Client: The target is the archaeal DNA repair and recombination protein RadB: MDTRIGTGSDLFDELLAGGYEKDVITTVYGPAGSGKTNLCLMLMAAFSGKKTIVFIDTEGSFSLERLKQITPDYEAVMSKSIFFKPTNFEEQKEIFSKLKEVVEENIGLVILDSVAMLYRLEMGKSKDVYNVNKELGIQLSYLSEIARKKNIPVVVTNQVYSDFDNKDKVRMVGGDLLKYSSKCLIELQKVNGARTAILKKHRSLPDGKQIFFKIINEGIKKVEEKN

The starting nanobody is: ELQLVESGGGLVQAGGSLTVSCAASGSIFSDYNVGWSRQAPGKERELVADISKDGSTRYADTVKGRFTISRDNAKNTLYLQMNSLKPEDTAMYYCAASRFGGGILGGYLYWGQGTQVTVSG

Predicted starting complex, target first:
Amino acid sequence: MDTRIGTGSDLFDELLAGGYEKDVITTVYGPAGSGKTNLCLMLMAAFSGKKTIVFIDTEGSFSLERLKQITPDYEAVMSKSIFFKPTNFEEQKEIFSKLKEVVEENIGLVILDSVAMLYRLEMGKSKDVYNVNKELGIQLSYLSEIARKKNIPVVVTNQVYSDFDNKDKVRMVGGDLLKYSSKCLIELQKVNGARTAILKKHRSLPDGKQIFFKIINEGIKKVEEKN
Amino acid sequence: ELQLVESGGGLVQAGGSLTVSCAASGSIFSDYNVGWSRQAPGKERELVADISKDGSTRYADTVKGRFTISRDNAKNTLYLQMNSLKPEDTAMYYCAASRFGGGILGGYLYWGQGTQVTVSG
């Protein structure tokens, strides 16, 4: 049975033994400029077939010009994509109500870039942080349900911040919820003008496997680790 | 599931001191990064101080030198000692915890109901 879809990169397909798993949430987390949005666009470009792509863009990072650099088929990608661009956490919540209705519209891929940015802002404003956390948990649970019921990949991106005790380590915004809800975790890092992707969690692959890459006009390309 | 209950809030005059406490139950307290936030009426919530499971501490600039965070893992309790209190320290104070996060508001999963601190004068 075909349990994975290609990432749009031979290098990331190698990291993931064929690509993103259908039926689970994969979370890609890392600092700004580490390649999170590029991976989302590469996945969109590589997604074949007639099913709908749902792209939720909280960051304002989607760029048609960037998609054109990645694929000549950008018009076909756009024609099968539904975009949501929430500006606050309540709008993000409302999108999930619409997704429940769209379940019958033959969804093939869900991308959320990024899952916790608006949640972080709401945590600062709300008098009832318990309900904000509960709502994020409900959204992640529903993404897991969509992934399983439709047998499709769900890819979310997430912000990071520095660890207390080790400035070289990072933690995810909403980290407990994301670690519990994601069956695959990929950490992106910026290292000396290049990027590293590290597999931190996977149902069947050992953690710690990593690859080195650069961001280029056409997507990404492999770089070799040198002395 | 980790549960958090704050206590020790009250009314205090400017320049005074107060300690608030947070009792944890339902999980292994020493596995968590923990901290205090506050929210004044009409203002955004802000982190005040936190302390990692390994004992490292951080403080908001507005409270450095005046507030001290500490934890007692044997008693499953988090403390905030507040000295030289100012009227602008008036807020609802909340205890928060995370196994894998901490350090920012969006890094905490478990929260208490809060304890009110009011600084008059």
């Amino acid at each position: 049975m075909d349990t994975r879809i290609g990432t749009g990169s031979d290098l990331f397909d190698e990291l993931l033994a064929g690509g993103y798993e259908k039926d689970v949430i994969t979370t890609v987390y890392g600092p700004a400029g580490s390649g999170k949005t590029n991976l989302c666009l590469m996945l969109m470009a590589a997604f074949s077939g007639k099913k709908t792509i749902v792209f939720i863009d909280t960051e304002g990072s989607f760029s048609l010009e960037r998609l054109k650099q990645i694929t000549p088929d950008y018009e076909a990608v756009m024609s099968k994509s539904i975009f949501f661009k929430p500006t606050n956490f309540e709008e993000q919540k409302e999108i999930f109500s619409k997704l429940k209705e769209v379940v019958e519209e033959n969804i093939g891929l869900v991308i959320l870039d990024s899952v916790a940015m608006l949640y972080r802002l709401e945590m600062g404003k709300s008098k009832d942080v318990y309900n904000v956390n509960k709502e994020l948990g409900i959204q992640l649970s529903y993404l897991s349900e969509i992934a399983r019921k439709k047998n499709i990949p769900v890819v979310v991106t997430n912000q990071v911040y520095s660890d207390f005790d080790n400035k070289d380590k990072v933690r995810m915004v909403g980290g407990d919820l994301l670690k519990y809800s994601s069956k695959c975790l990929i950490e992106l890092q910026k290292v000396n003008g290049a990027r590293t992707a590290i597999l931190k969690k996977h149902r069947s692959l050992p953690d710690g496997k990593q690859i080195f890459f650069k961001i280029i006009n056409e997507g990404i390309k492999k770089v070799e680790e040198k002395n | 599931e980790l549960q958090l209950v704050e206590s020790g809030g009250g009314l205090v005059q400017a320049g005074g001191s107060l300690t608030v406490s947070c009792a944890a139950s339902g999980s292994i307290f020493s596995d968590y990064n923990v901290g205090w936030s506050r929210q004044a009426p009409g203002k955004e919530r802000e982190l005040v101080a936190d302390i990692s499971k390994d004992g490292s501490t951080r403080y908001a600039d507005t409270v450095k030198g005046r507030f001290t965070i500490s934890r007692d893992n044997a008693k499953n309790t988090l403390y905030l000692q507040m000295n030289s209190l100012k009227p602008e320290d008036t807020a609802m104070y909340y205890c928060a915890a995370s196994r894998f996060g901490g350090g920012i508001l969006g890094g905490y999963l478990y929260w208490g109901q809060g304890t009110q601190v009011t600084v008059s004068g």

Consultant: All structures and outcomes here are computed predictions, with no confirmation by experiment.

Client: Numbering sequentially along each chain, what do S98D and G101A do in the binder's CDR3?

Consultant: They give a predicted loss. In the starting design, our template, S98 hydrogen-bonds to target D176, and the G101 backbone to target R171. The variant cannot be placed reliably, so its contacts are unknown. An aspartate facing D176 would plausibly be repelled, though the alanine may also contribute.

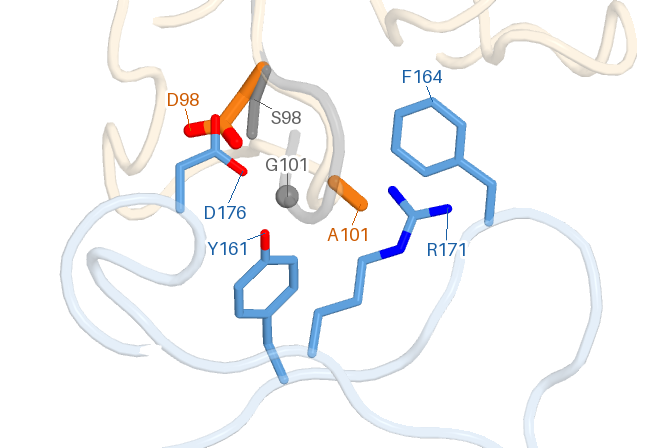
G101A and S98D are overlaid on the template's pose near target Y161, F164, R171 and D176, with old side chains gray, new ones orange and target residues blue. The close-ups each come from a single predicted structure, whose polar contacts are dashed; a bond that most other predictions lack is treated as absent in the text.

Client: What about G107S with Y110F, also in CDR3?

Consultant: Predicted binding is weaker. In the template, G107 only grazes target Y161, and Y110 hardly meets target D176. Such light contacts do not explain the result, and the variant has no dependable pose. The loop may need glycine's flexibility or the tyrosine hydroxyl to hold its shape.

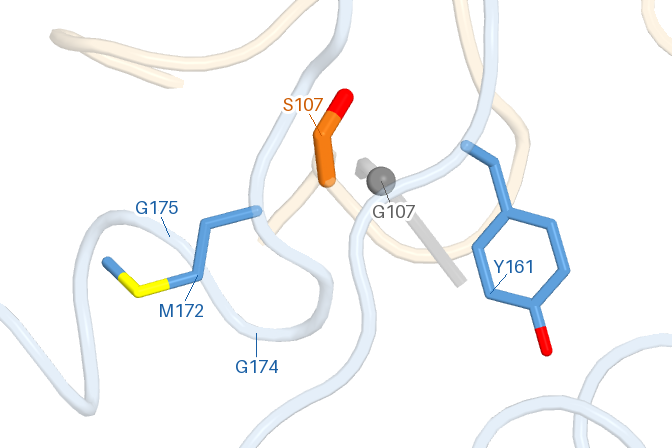
G107S is shown with target Y161, M172, G174 and G175.

Client: How does D54S in CDR2 fare alongside S98Y?

Consultant: The pair is predicted to be deleterious. D54 sits near the like-charged target D165, so a neutral serine should ease repulsion. Suspicion therefore falls on S98Y, which puts a bulky ring where a small side chain bonds to target D176. That remains an inference, since the mutations come together and the variant's placement is uncertain.

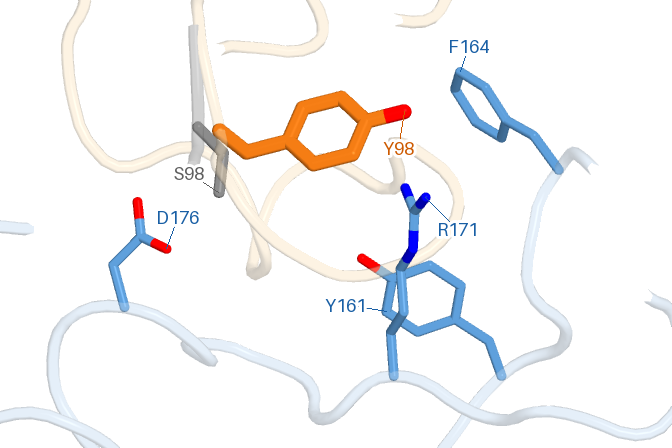
S98Y is overlaid on the template's pose beside target Y161, F164, R171 and D176.

Client: And D54R with I104D in CDR3?

Consultant: This is a predicted gain, and the variant becomes the template. Where D54 faces a like charge, R54 packs against target D165 and forms a salt bridge. D104 keeps the isoleucine's contacts with target R120 and Y161 and adds a salt bridge to R120. Each mutation supplies the charge opposite to its target neighbor, which probably explains the gain, though their shares cannot be separated.

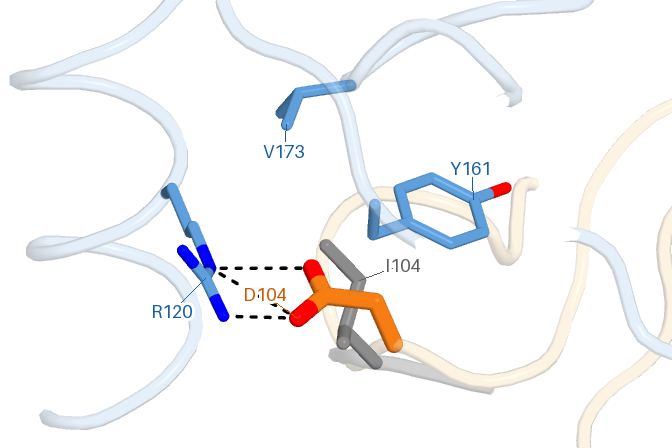
I104D is shown with target R120, Y161 and V173.

Client: What happens with R54N and D104F at those same positions?

Consultant: The variant is predicted to bind far worse. No trustworthy pose emerges, but neither neutral side chain can preserve the salt bridges from R54 to target D165 and from D104 to target R120. The phenylalanine ring may also be too large for its site.

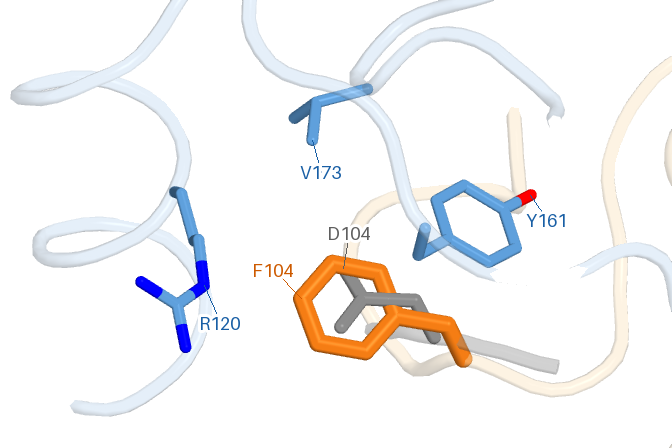
D104F appears beside target R120, Y161 and V173.

Client: What does L109Y in CDR3 do?

Consultant: It is predicted to stabilize the complex, and it joins the template. Like leucine, the tyrosine makes a backbone hydrogen bond to target N133 and rests against target N133, D176 and L177. Elsewhere, binder R45 gains a hydrogen bond to the backbone of target M123, while binder R54 loses its salt bridge. The larger ring may cover this partly polar, helical surface better, though its unchanged partners leave the reason open.

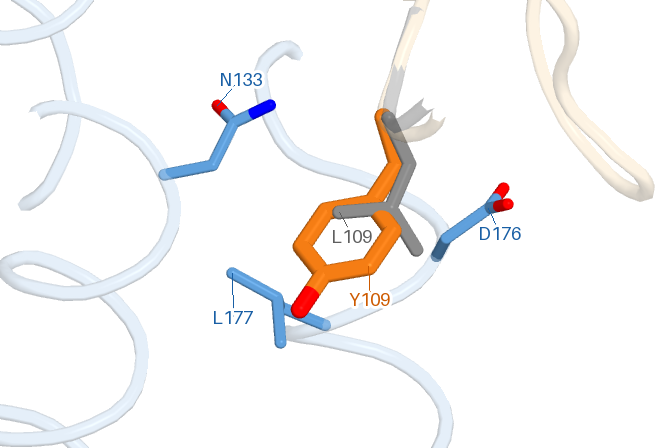
L109Y is shown with target N133, D176 and L177.

Client: How about L105E, in the middle of CDR3?

Consultant: That brings a large predicted loss. In the template, L105 lies against R120 on a target helix, whereas the glutamate variant has no reliable placement. An acid near an arginine might look attractive, but binder D104 already pairs with R120. Leucine probably supplies nonpolar packing that glutamate cannot replace.

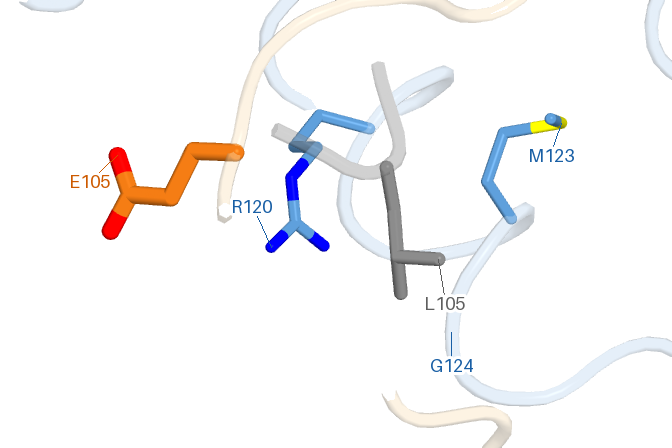
L105E is overlaid on the template's pose near target R120, M123 and G124.

Client: And D104V together with L105R?

Consultant: Predicted binding is much weaker. Both template residues touch target R120, and the new contacts cannot be read with confidence. Valine cannot keep the salt bridge, and arginine would bring a positive charge close to R120 in place of leucine's packing. Either could be costly.

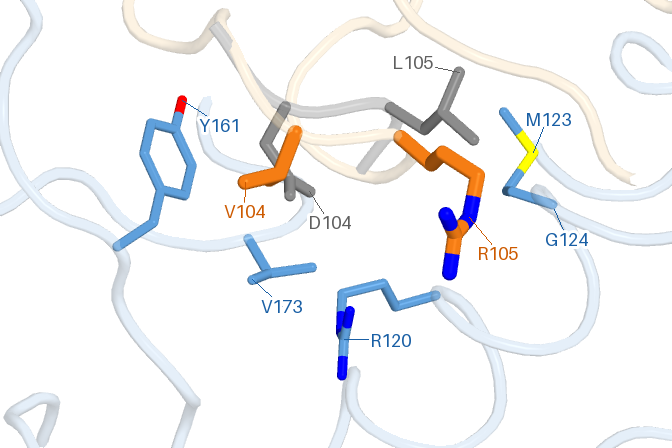
L105R and D104V are shown with target R120, M123, G124, Y161 and V173.

Client: What is the effect of L105P?

Consultant: It is predicted to be strongly deleterious, and the binder's position becomes uncertain. Proline is nonpolar, but it lacks leucine's reach toward target R120 and constrains the backbone. It could also disturb the neighboring binder G106, whose backbone bonds to that of target G174.

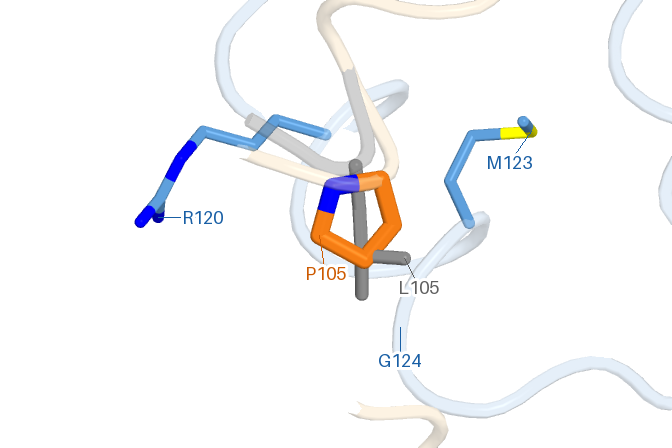
L105P appears with target R120, M123 and G124.

Client: And L105V?

Consultant: This variant is predicted to bind worse, though the loss is smaller than with glutamate or proline. Valine settles against target M123 instead of R120, and binder R45 loses its hydrogen bond to the M123 backbone. An aliphatic side chain without proline's constraint seems enough to keep a defined pose, but the longer leucine apparently fits better and stays in the template.

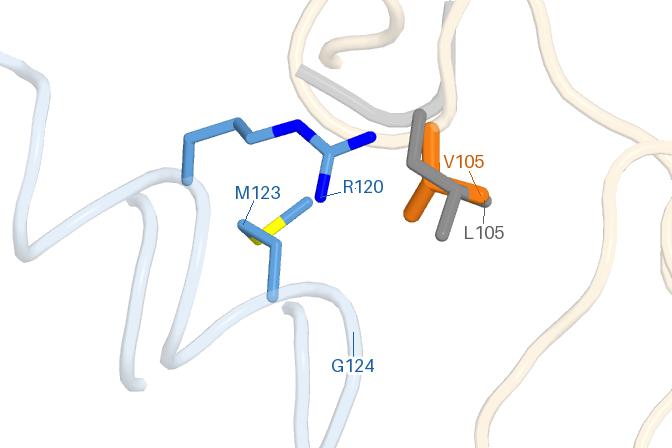
L105V is shown beside target R120, M123 and G124.

Client: What about R58L in CDR2 with G106D in CDR3?

Consultant: Together they are predicted to destabilize the complex severely. In the template, R58 packs against target F164, close to the like-charged target K167, and G106 makes its backbone bond with target G174. The variant's contacts are unresolved. Any relief from removing the arginine's charge seems outweighed, perhaps because aspartate crowds the close approach of the backbones or because packing on F164 suffers.

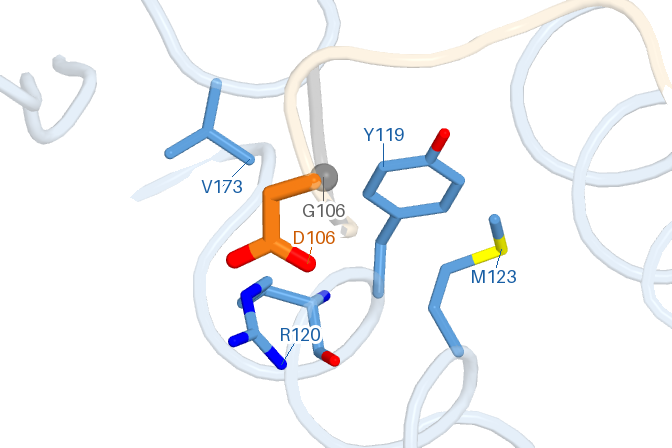
G106D is overlaid on the template's pose among target Y119, R120, M123 and V173.

Client: How does G103R in CDR3 fare?

Consultant: The predicted loss is large. Glycine only brushes target F164, while arginine packs against target Y161 and F164 and hydrogen-bonds to the backbone of target D163. However, binder R58 loses its contact with F164, and binder R45 its bond to target M123. Making room for the arginine appears to cost more across the interface than its own contacts return.

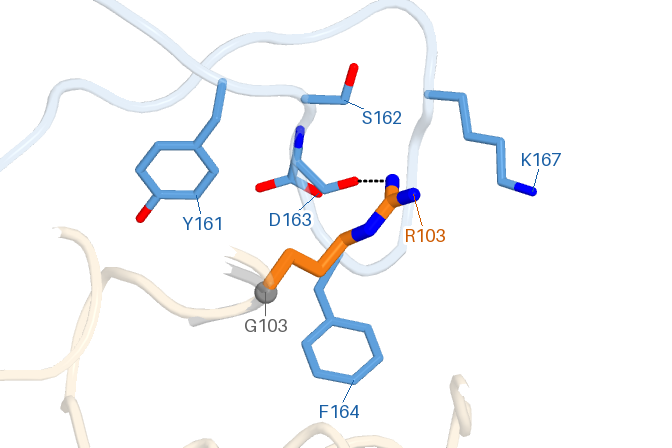
G103R is shown with target Y161, S162, D163, F164 and K167.

Client: What do G102S and L105Q do in the same loop?

Consultant: They make predicted binding far weaker. The template's G102 backbone bonds to target Y161 on a strand, and L105 leans on target R120, but no credible arrangement emerges for the variant. A polar glutamine doing poorly would fit the other results at 105, although serine may also strain the glycine-rich loop.

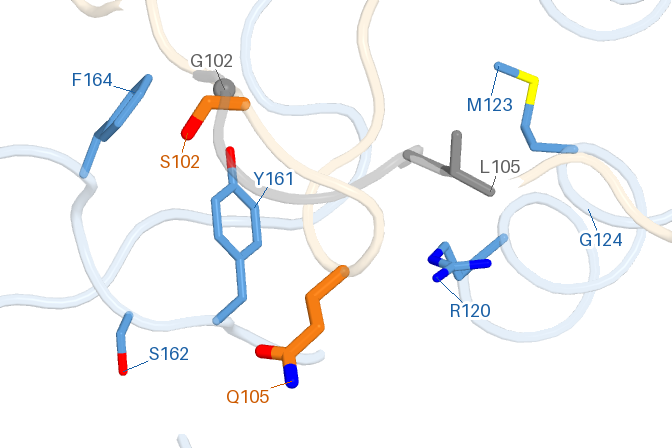
L105Q and G102S are overlaid on the template's pose near target R120, M123, Y161 and F164.

Client: And S56N in CDR2 with F100E in CDR3?

Consultant: These give a large predicted gain, and both enter the template. N56 keeps serine's hydrogen bond to target D165 and adds packing against it. F100 lies against target D176, K179 and Y180, with a backbone bond to D176. E100 gives up that bond and the Y180 contact, packs against target G175, D176 and K179, and forms a salt bridge with K179.

The gain comes even though binder N33 loses contact with target F164 and binder R45 loses its bond to target M123. The new charge pair is a plausible cause, but the closer fit at 56 may matter too.

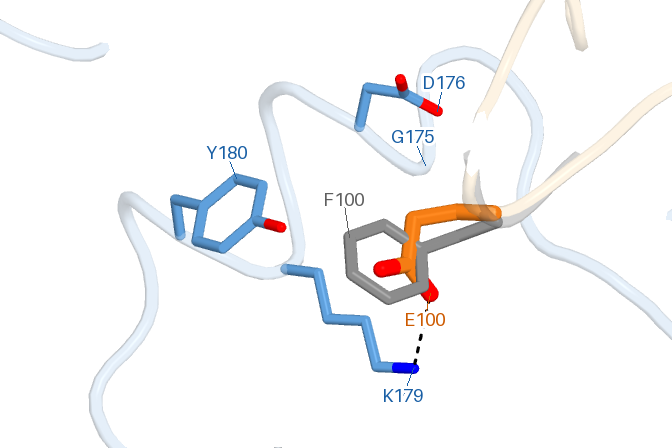
F100E is shown with target G175, D176, K179 and Y180.

Client: Which design ranks highest overall?

Consultant: The one carrying D54R, S56N, F100E, I104D and L109Y, which is predicted to bind far better than the start and has a confidently modelled interface. Its sequence is: ELQLVESGGGLVQAGGSLTVSCAASGSIFSDYNVGWSRQAPGKERELVADISKRGNTRYADTVKGRFTISRDNAKNTLYLQMNSLKPEDTAMYYCAASREGGGDLGGYYYWGQGTQVTVSG

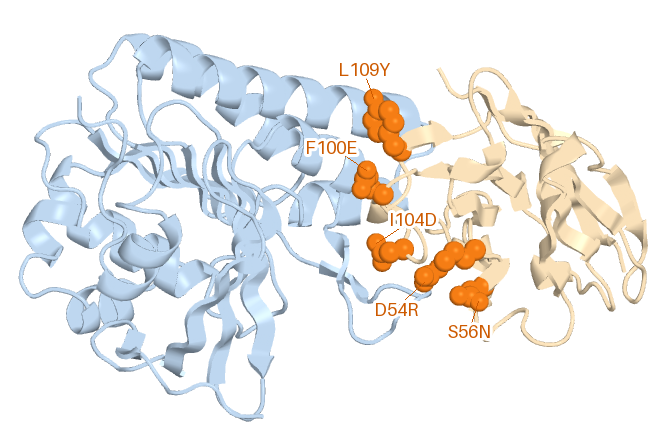
The whole final complex is shown with the target pale blue, the binder pale orange and side chains that differ from the start as orange spheres.

Client: What does this target want from a binder?

Consultant: The predictions favor complementary charges: acids at binder 100 and 104 facing target K179 and R120, and arginine at 54, whose salt bridge to target D165 is present again in the final model. They also favor a hydrogen-bonding side chain such as asparagine at 56. The evidence for each of these comes from paired mutations, whereas single mutations support leucine at 105 against target R120 and tyrosine at 109 against target N133, D176 and L177.

Around these, binder D50, S52 and R58 surround target F164. The framework's Q39, E44, R45 and W111 meet the target between M123 and V129, though no variant probes them.

The predictions favor keeping the small S98 beside target D176 and the CDR3 glycines, including G102 and G106 with their backbone bonds, although among these only G103 is changed alone. They disfavor charge, proline or a shorter side chain at 105, removing the charges at 54 and 104 together, and bulk at 103 that adds local contacts at the expense of others.